The target is a CRM domain-containing protein from Desulfurococcaceae: MRVDEEVHDKGIRERIKARIAGKTDLQLGKNGLTQGFIDEVKLRLEKHGVVKIRVLKSFRSNYTGDLEELAERIAGLSGGRVYEVRGFTITLVATPRREGEGRPG

The starting binder is a nanobody (VHH): EVQLVESGGGLVQPGGSLTLSCAASRFTFTDYLMAWYRQAPGKKRELVAGIYGGGSARYDDSVKGRFTISRDNAKNSVYLQMNSLRAEDTAVYYCARSRRLFTPGDVDVWGQGTLVTVSS

Modelled complex:
């Protein structure tokens, strides 16, 4: 009987707009991709459906990949998905439920 | 149900250009990942370009600077502008929708494919 408000563009888009306009939620710095950092990403995705991460110079100075690869790695570890990579900011959103149909043939 | 339909493939000379289009038969949720993959004979299906819900794009190194992915949410369409085409770009090109990652295993909707042949 549970009726999920659909995890569709209306509610998620409004939350994304708010996060895009506001300050970053989390900072990724010299300590890197710790379990604690990933847990914070998970918490924010669960609570708000969106999380904005600023990648600090202290992390970038030791990172050899591009920010898109980093964003996809964080998404993979946290169960979210990349919405945007702009400048040194990564925006992740919660993965839609019930959208994972079967594999293509 | 979502269907993806590609168009714009064809035969083109090296150095030429083509624009591929991908139309969704229904509204595509804009925070899904959309992408173009390609498969040459005997090769795996590989990412060419992807576009995130917010509009940022990602490219395979072999096409950077030559190909541009874009999306038009009003038309429920994704495009791939292909410039400076080379013989090695010959492949069937597939439009795809992914949940989280630009990998074939995470694709939940594939298009039927459109053939691009780059030959003299």

The site centres on a target helix bearing acidic E68, E69 and E72 and small A75 and G76, a loop through G79 and G80, and a strand from R81 to R86. Numbering is sequential along each chain, with no antibody scheme. All structures and outcomes here are computed, and real binding may differ. Each mutant is built from and compared with the baseline, the best design so far.

What does R100N, a shorter, neutral side chain in the binder's CDR3, do?

Prediction: R100N scores below the baseline. The arginine hydrogen-bonds to the target backbone at A75, G76 and G80 and lies against G79, R81 and T95. Asparagine probably lacks the reach, though the mutant cannot be placed reliably enough to tell.

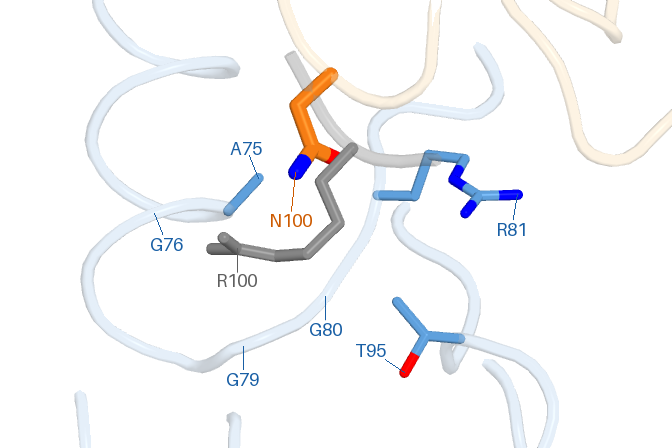
R100N beside target A75, G76 and G80, with the old side chain gray, the new one orange and target residues blue. Dashes in these pictures mark polar contacts in a single prediction; some don't hold up in repeat predictions, and the text doesn't count them.

Does R58K, exchanging positive residues in CDR2, matter?

Prediction: R58K scores about level with the baseline and is not kept. Lysine preserves the salt bridge to target E72, which may explain the tolerance, but gives up contact with E68. Binder R100 also loses its contacts with target A75 and G79.

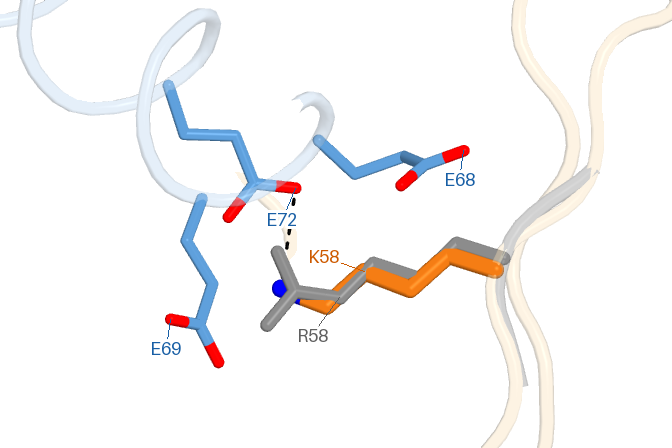
R58K with target E68, E69 and E72.

How does CDR2 respond to Y52R+S56Q?

Prediction: Y52R+S56Q scores far below the baseline. Binder Y52 hydrogen-bonds to target E72 and rests on V82 and Y83, while binder S56 touches target E84 and bonds to the V85 backbone. The mutant's position is uncertain. Longer, flexible side chains may spoil this close fit, but either replacement could be responsible.

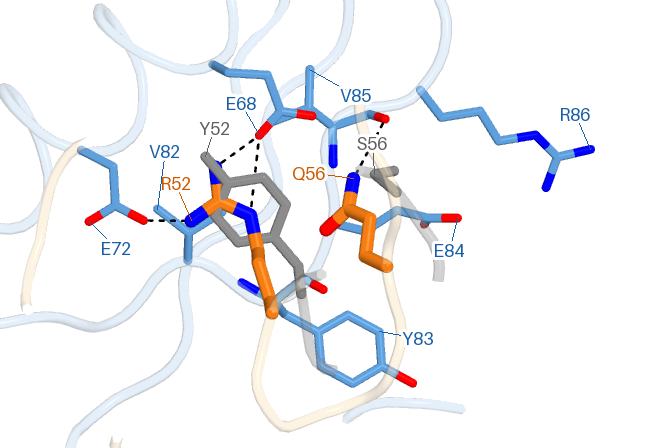
Y52R+S56Q near target E72 and V82 through R86.

What about D31L+G53N, spanning CDR1 and CDR2?

Prediction: D31L+G53N is predicted to bind more weakly. Binder D31 makes a salt bridge and a backbone hydrogen bond with target R81, and binder G53 pairs backbones with target Y83. Leucine cannot form that bridge, but without a dependable complex or separate replacements, the cause stays open.

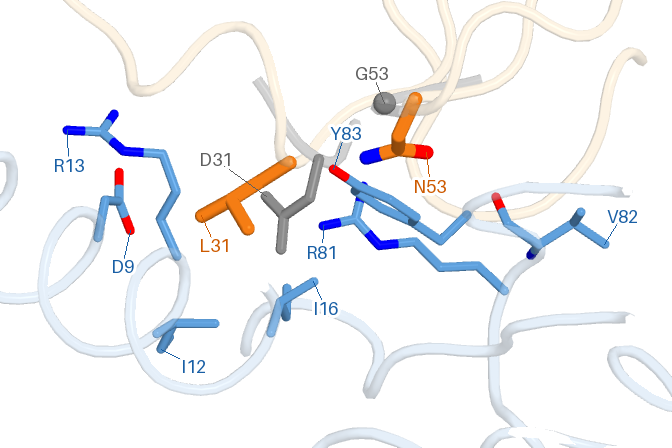
D31L+G53N with target R13, R81 and Y83.

What follows from F102L, trading a ring for a branched chain in CDR3?

Prediction: F102L scores above the baseline and is carried forward. Phenylalanine only grazes target E72, whereas leucine settles against it and adds a hydrogen bond through its own backbone. The smaller side chain plausibly lets the loop sit closer to the helix. The gain comes although binder R58 loses its salt bridge to target E72.

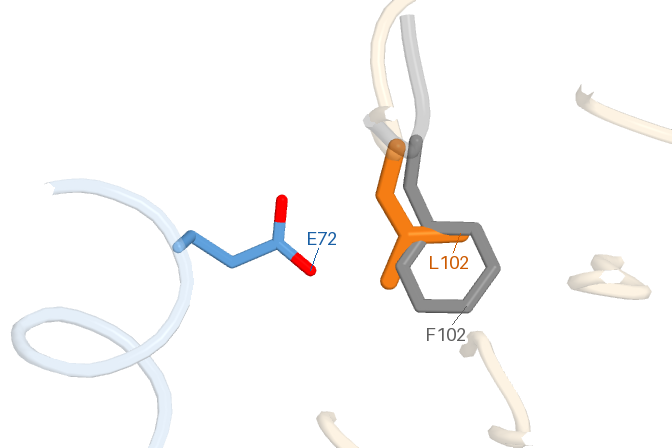
F102L beside target E72.

How does R100H, putting histidine in CDR3, compare?

Prediction: R100H falls far below the baseline. Here the arginine bonds to the backbone of target A75 and G80, and no convincing complex forms with histidine. Being short and mostly neutral, histidine seems a poor substitute for a long, positive hydrogen-bond donor among the carbonyls at a helix's end.

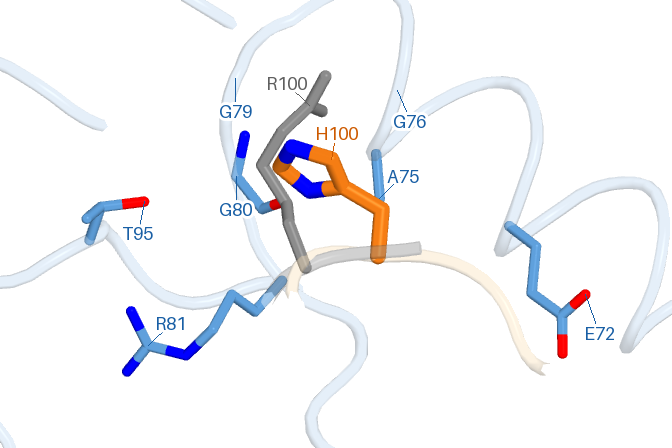
R100H with target A75, G80, R81 and T95.

What happens when S56Y adds an aromatic ring to CDR2?

Prediction: Binding is predicted to be far weaker with S56Y. Serine lies against target V85 and hydrogen-bonds to its backbone. Tyrosine carries its hydroxyl much farther out and probably crowds the strand, although its placement is unresolved.

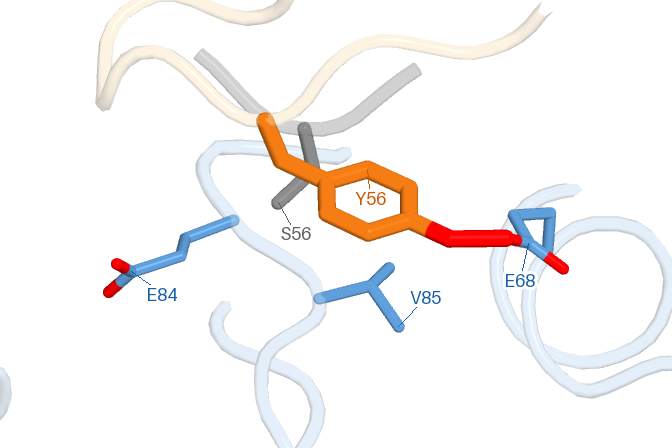
S56Y near target E68, E84 and V85.

Does giving a CDR2 glycine a side chain, with G53S, change anything?

Prediction: G53S scores about the same, so glycine stays. In this baseline it only brushes target Y83, while serine makes fuller contact. Binder R99 also meets target R98, but binder Y52 leaves target Y83, so gains and losses may cancel.

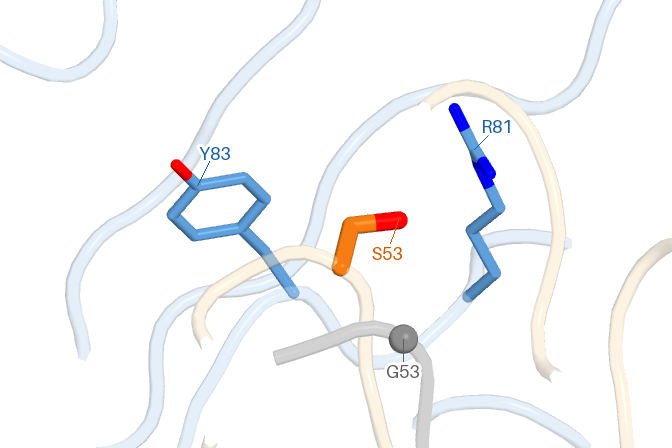
G53S beside target R81 and Y83.

Where does R100L+L101S, altering neighbours in CDR3, rank?

Prediction: R100L+L101S scores below the baseline. Leucine at 100 touches target G76 but has no side-chain donor for arginine's hydrogen bonds. Binder L101 covers target A75 and G76, whereas serine merely skims E72. The nanobody shifts, losing packing on target R81 and Y83, though binder R58 regains its salt bridge. Both replacements may contribute.

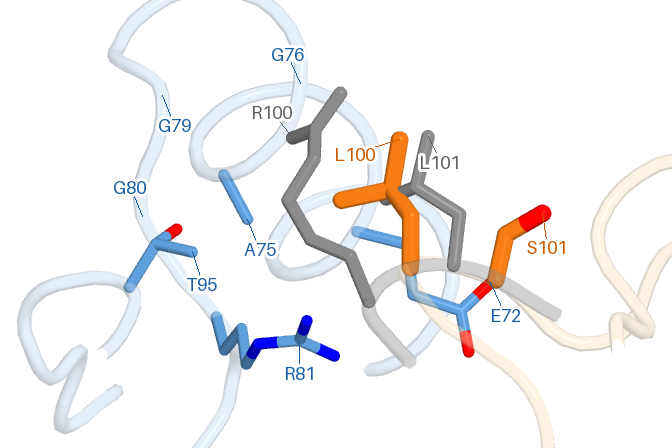
R100L+L101S with target E72, A75, G76 and G80.

What does a negative charge in CDR2 do, as in S56D?

Prediction: S56D is predicted to bind far more weakly. The serine that bonds to the backbone of target V85 is gone, and no trustworthy arrangement emerges. Aspartate cannot donate a hydrogen bond as serine does, and target E84 may repel it. Since neutral tyrosine also fares badly, charge is unlikely to be the whole explanation.

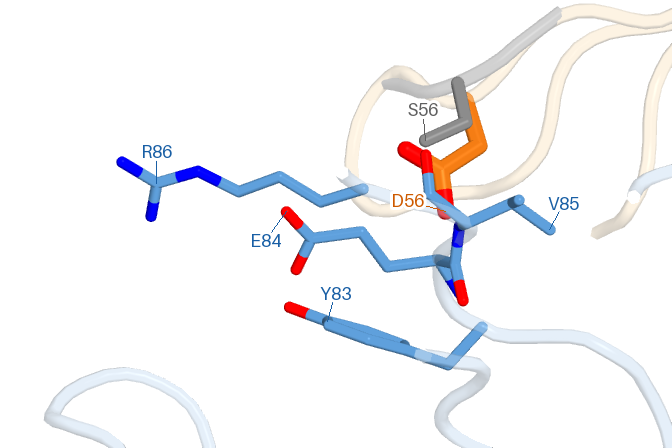
S56D laid onto the baseline's pose, near target E84 and V85.

And Y52N, which puts a small amide in CDR2?

Prediction: Y52N lands far below the baseline. Tyrosine spans the target's helix and strand, bonding to E72 while contacting V82 and Y83. Asparagine is probably too small to do both, and the mutant has no well-defined binding position.

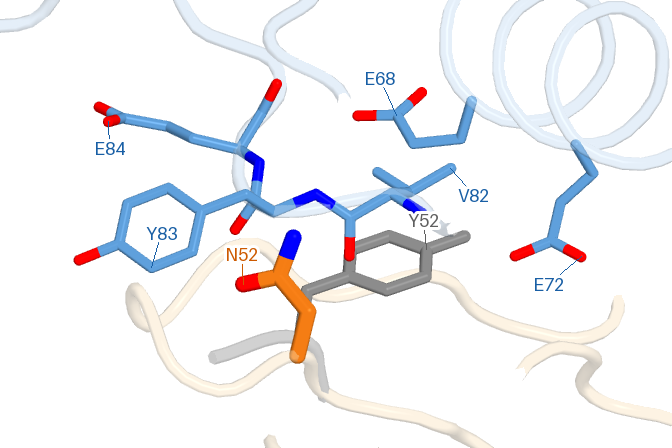
Y52N laid onto the baseline's pose, with target E72, V82 and Y83.

How does R58K fare in a binder that now carries L102?

Prediction: This time R58K scores above the baseline and is kept. Both side chains lie against target E68 and E72, an acidic patch suited to a positive residue. Binder L33 loses target R81, and binder D61 approaches the similarly charged target D66. These contacts do not explain the gain, but the contrast with the earlier R58K suggests that background matters.

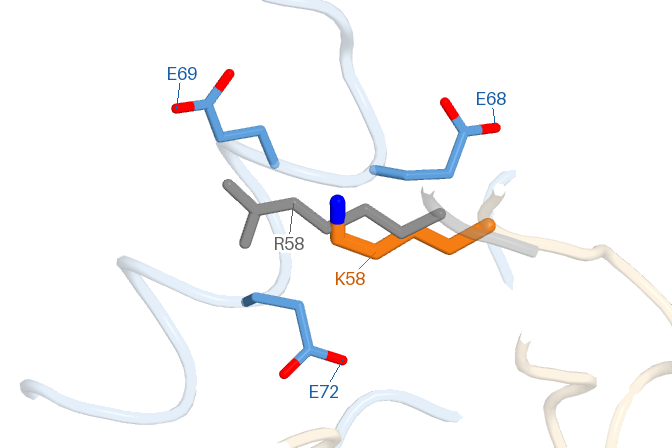
R58K alongside target E68, E69 and E72.

What comes of R26G+L102Y, in CDR1 and CDR3?

Prediction: R26G+L102Y scores far below the baseline. Position 26 has no consistent target contact before or after. Tyrosine at 102 loses leucine's hold on target E72 and scarcely reaches D66 and E69. The nanobody moves, and its K58 leaves target E72 to take over binder K64's salt bridge with target D66. Bulk at 102 is the likelier cause, though it is not isolated.

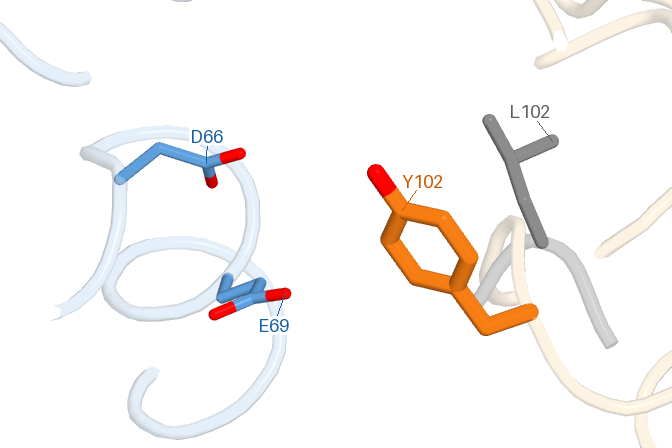
L102Y near target D66 and E69, with the old binder laid onto the new pose.

What if the ring goes one place earlier in CDR3, with L101Y?

Prediction: Far weaker binding is expected for L101Y. Leucine fits against target A75 and G76, while tyrosine lies on E72 in a shifted complex. Binder Y52 loses its packing on target E72 and Y83, and new contacts elsewhere do not compensate. The surface left by those small helix residues appears to suit a compact hydrophobic group.

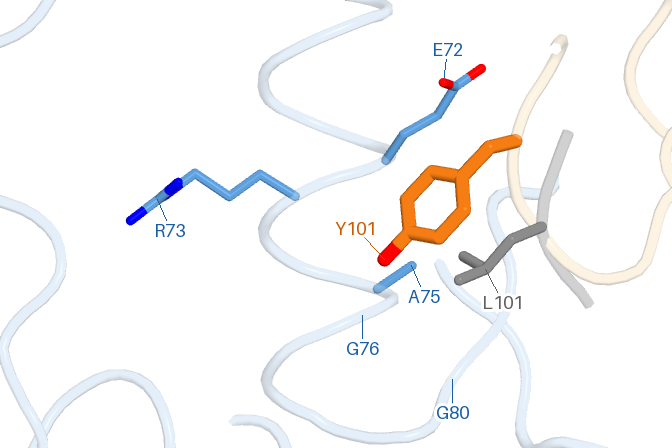
L101Y with target E72, A75 and G76.

How does L33N+G53I fare, making CDR1 more polar and CDR2 more hydrophobic?

Prediction: L33N+G53I scores far above the baseline and takes its place. Binder L33 hardly meets target V82, but asparagine hydrogen-bonds to its backbone. Isoleucine packs against target Y83, in place of glycine's backbone hydrogen bond. Satisfying an exposed backbone group and covering an aromatic residue could both help, and neither replacement can claim the gain alone.

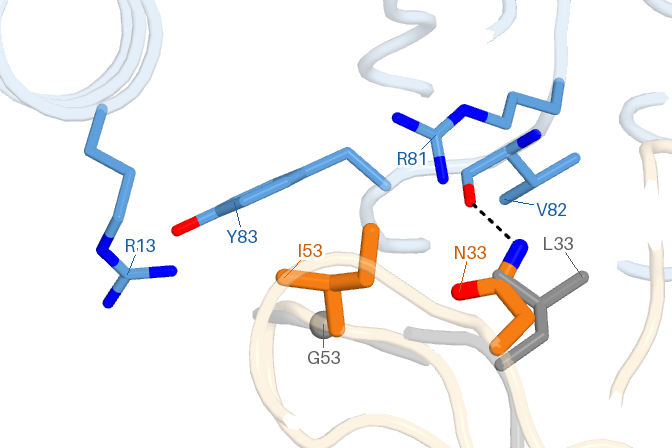
L33N+G53I beside target R81, V82 and Y83.

What about G54R+R100S, adding an arginine to CDR2 and removing one from CDR3?

Prediction: G54R+R100S is predicted to bind far more weakly. Binder G54 pairs backbones with target Y83, and binder R100 bonds to target A75 and G80. The mutant cannot be positioned with confidence. The loss agrees with the other replacements at 100, though crowding at 54 may add to it.

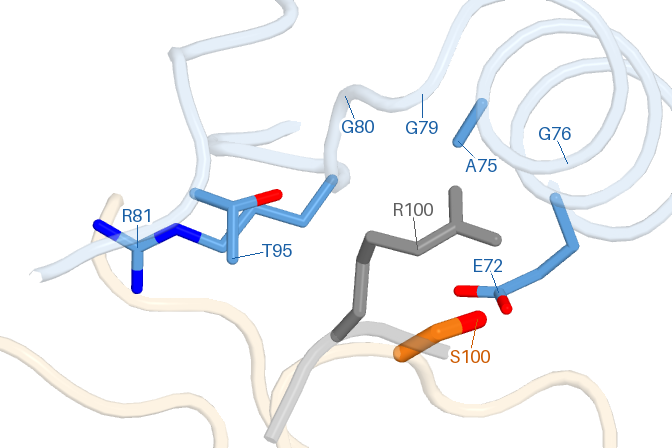
R100S laid onto the baseline's pose, near target A75, G80 and T95.

Where does S56I+L101Q, changing polarity in CDR2 and CDR3, leave the binder?

Prediction: S56I+L101Q scores far below the baseline. Isoleucine lacks the hydroxyl that serine offers the backbone of target V85, and glutamine puts a polar group where leucine covers target A75 and G76. Either could hurt, and the modelled complex is too uncertain to separate them.

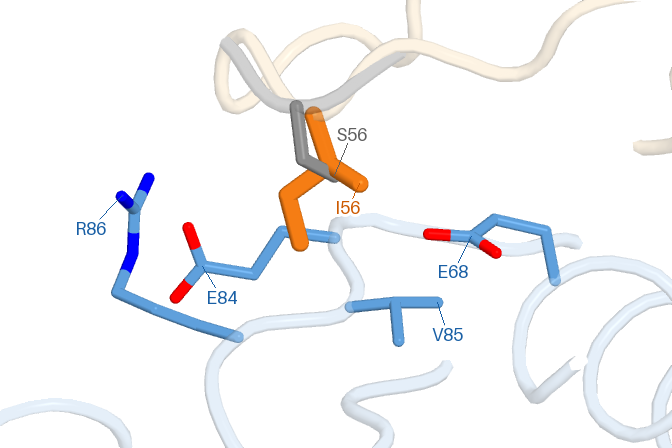
S56I laid onto the baseline's pose, with target E84 and V85.

The best design carries L33N+G53I+R58K+F102L, scores far above the start and has a confidently predicted interface: EVQLVESGGGLVQPGGSLTLSCAASRFTFTDYNMAWYRQAPGKKRELVAGIYIGGSAKYDDSVKGRFTISRDNAKNSVYLQMNSLRAEDTAVYYCARSRRLLTPGDVDVWGQGTLVTVSS

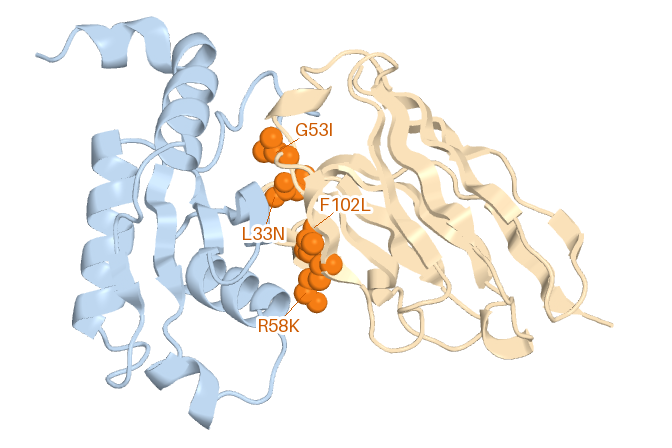
The final complex, with the target pale blue, the binder pale orange and side chains that differ from the start as orange spheres.

So what does this target want from a binder? Along its strand, the predictions favor hydrogen bonds to the backbone: from the binder's N33 amide to target V82, its G54 backbone to target Y83, and its small S56 hydroxyl to target V85. They favor tyrosine at binder position 52, linking strand and helix, and hydrophobic I53 against target Y83, with I53 and N33 supported only as a pair.

Along the helix, they favor the binder's long R100 reaching the backbone of target A75 and G80, and leucines at 101 and 102 against target A75, G76 and E72. Lysine at binder position 58 suits the acidic patch, with an advantage seen only once L102 is present. The predictions argue against shortening R100, removing the ring at 52, adding bulk or charge at 56, and putting aromatic rings at 101 or 102.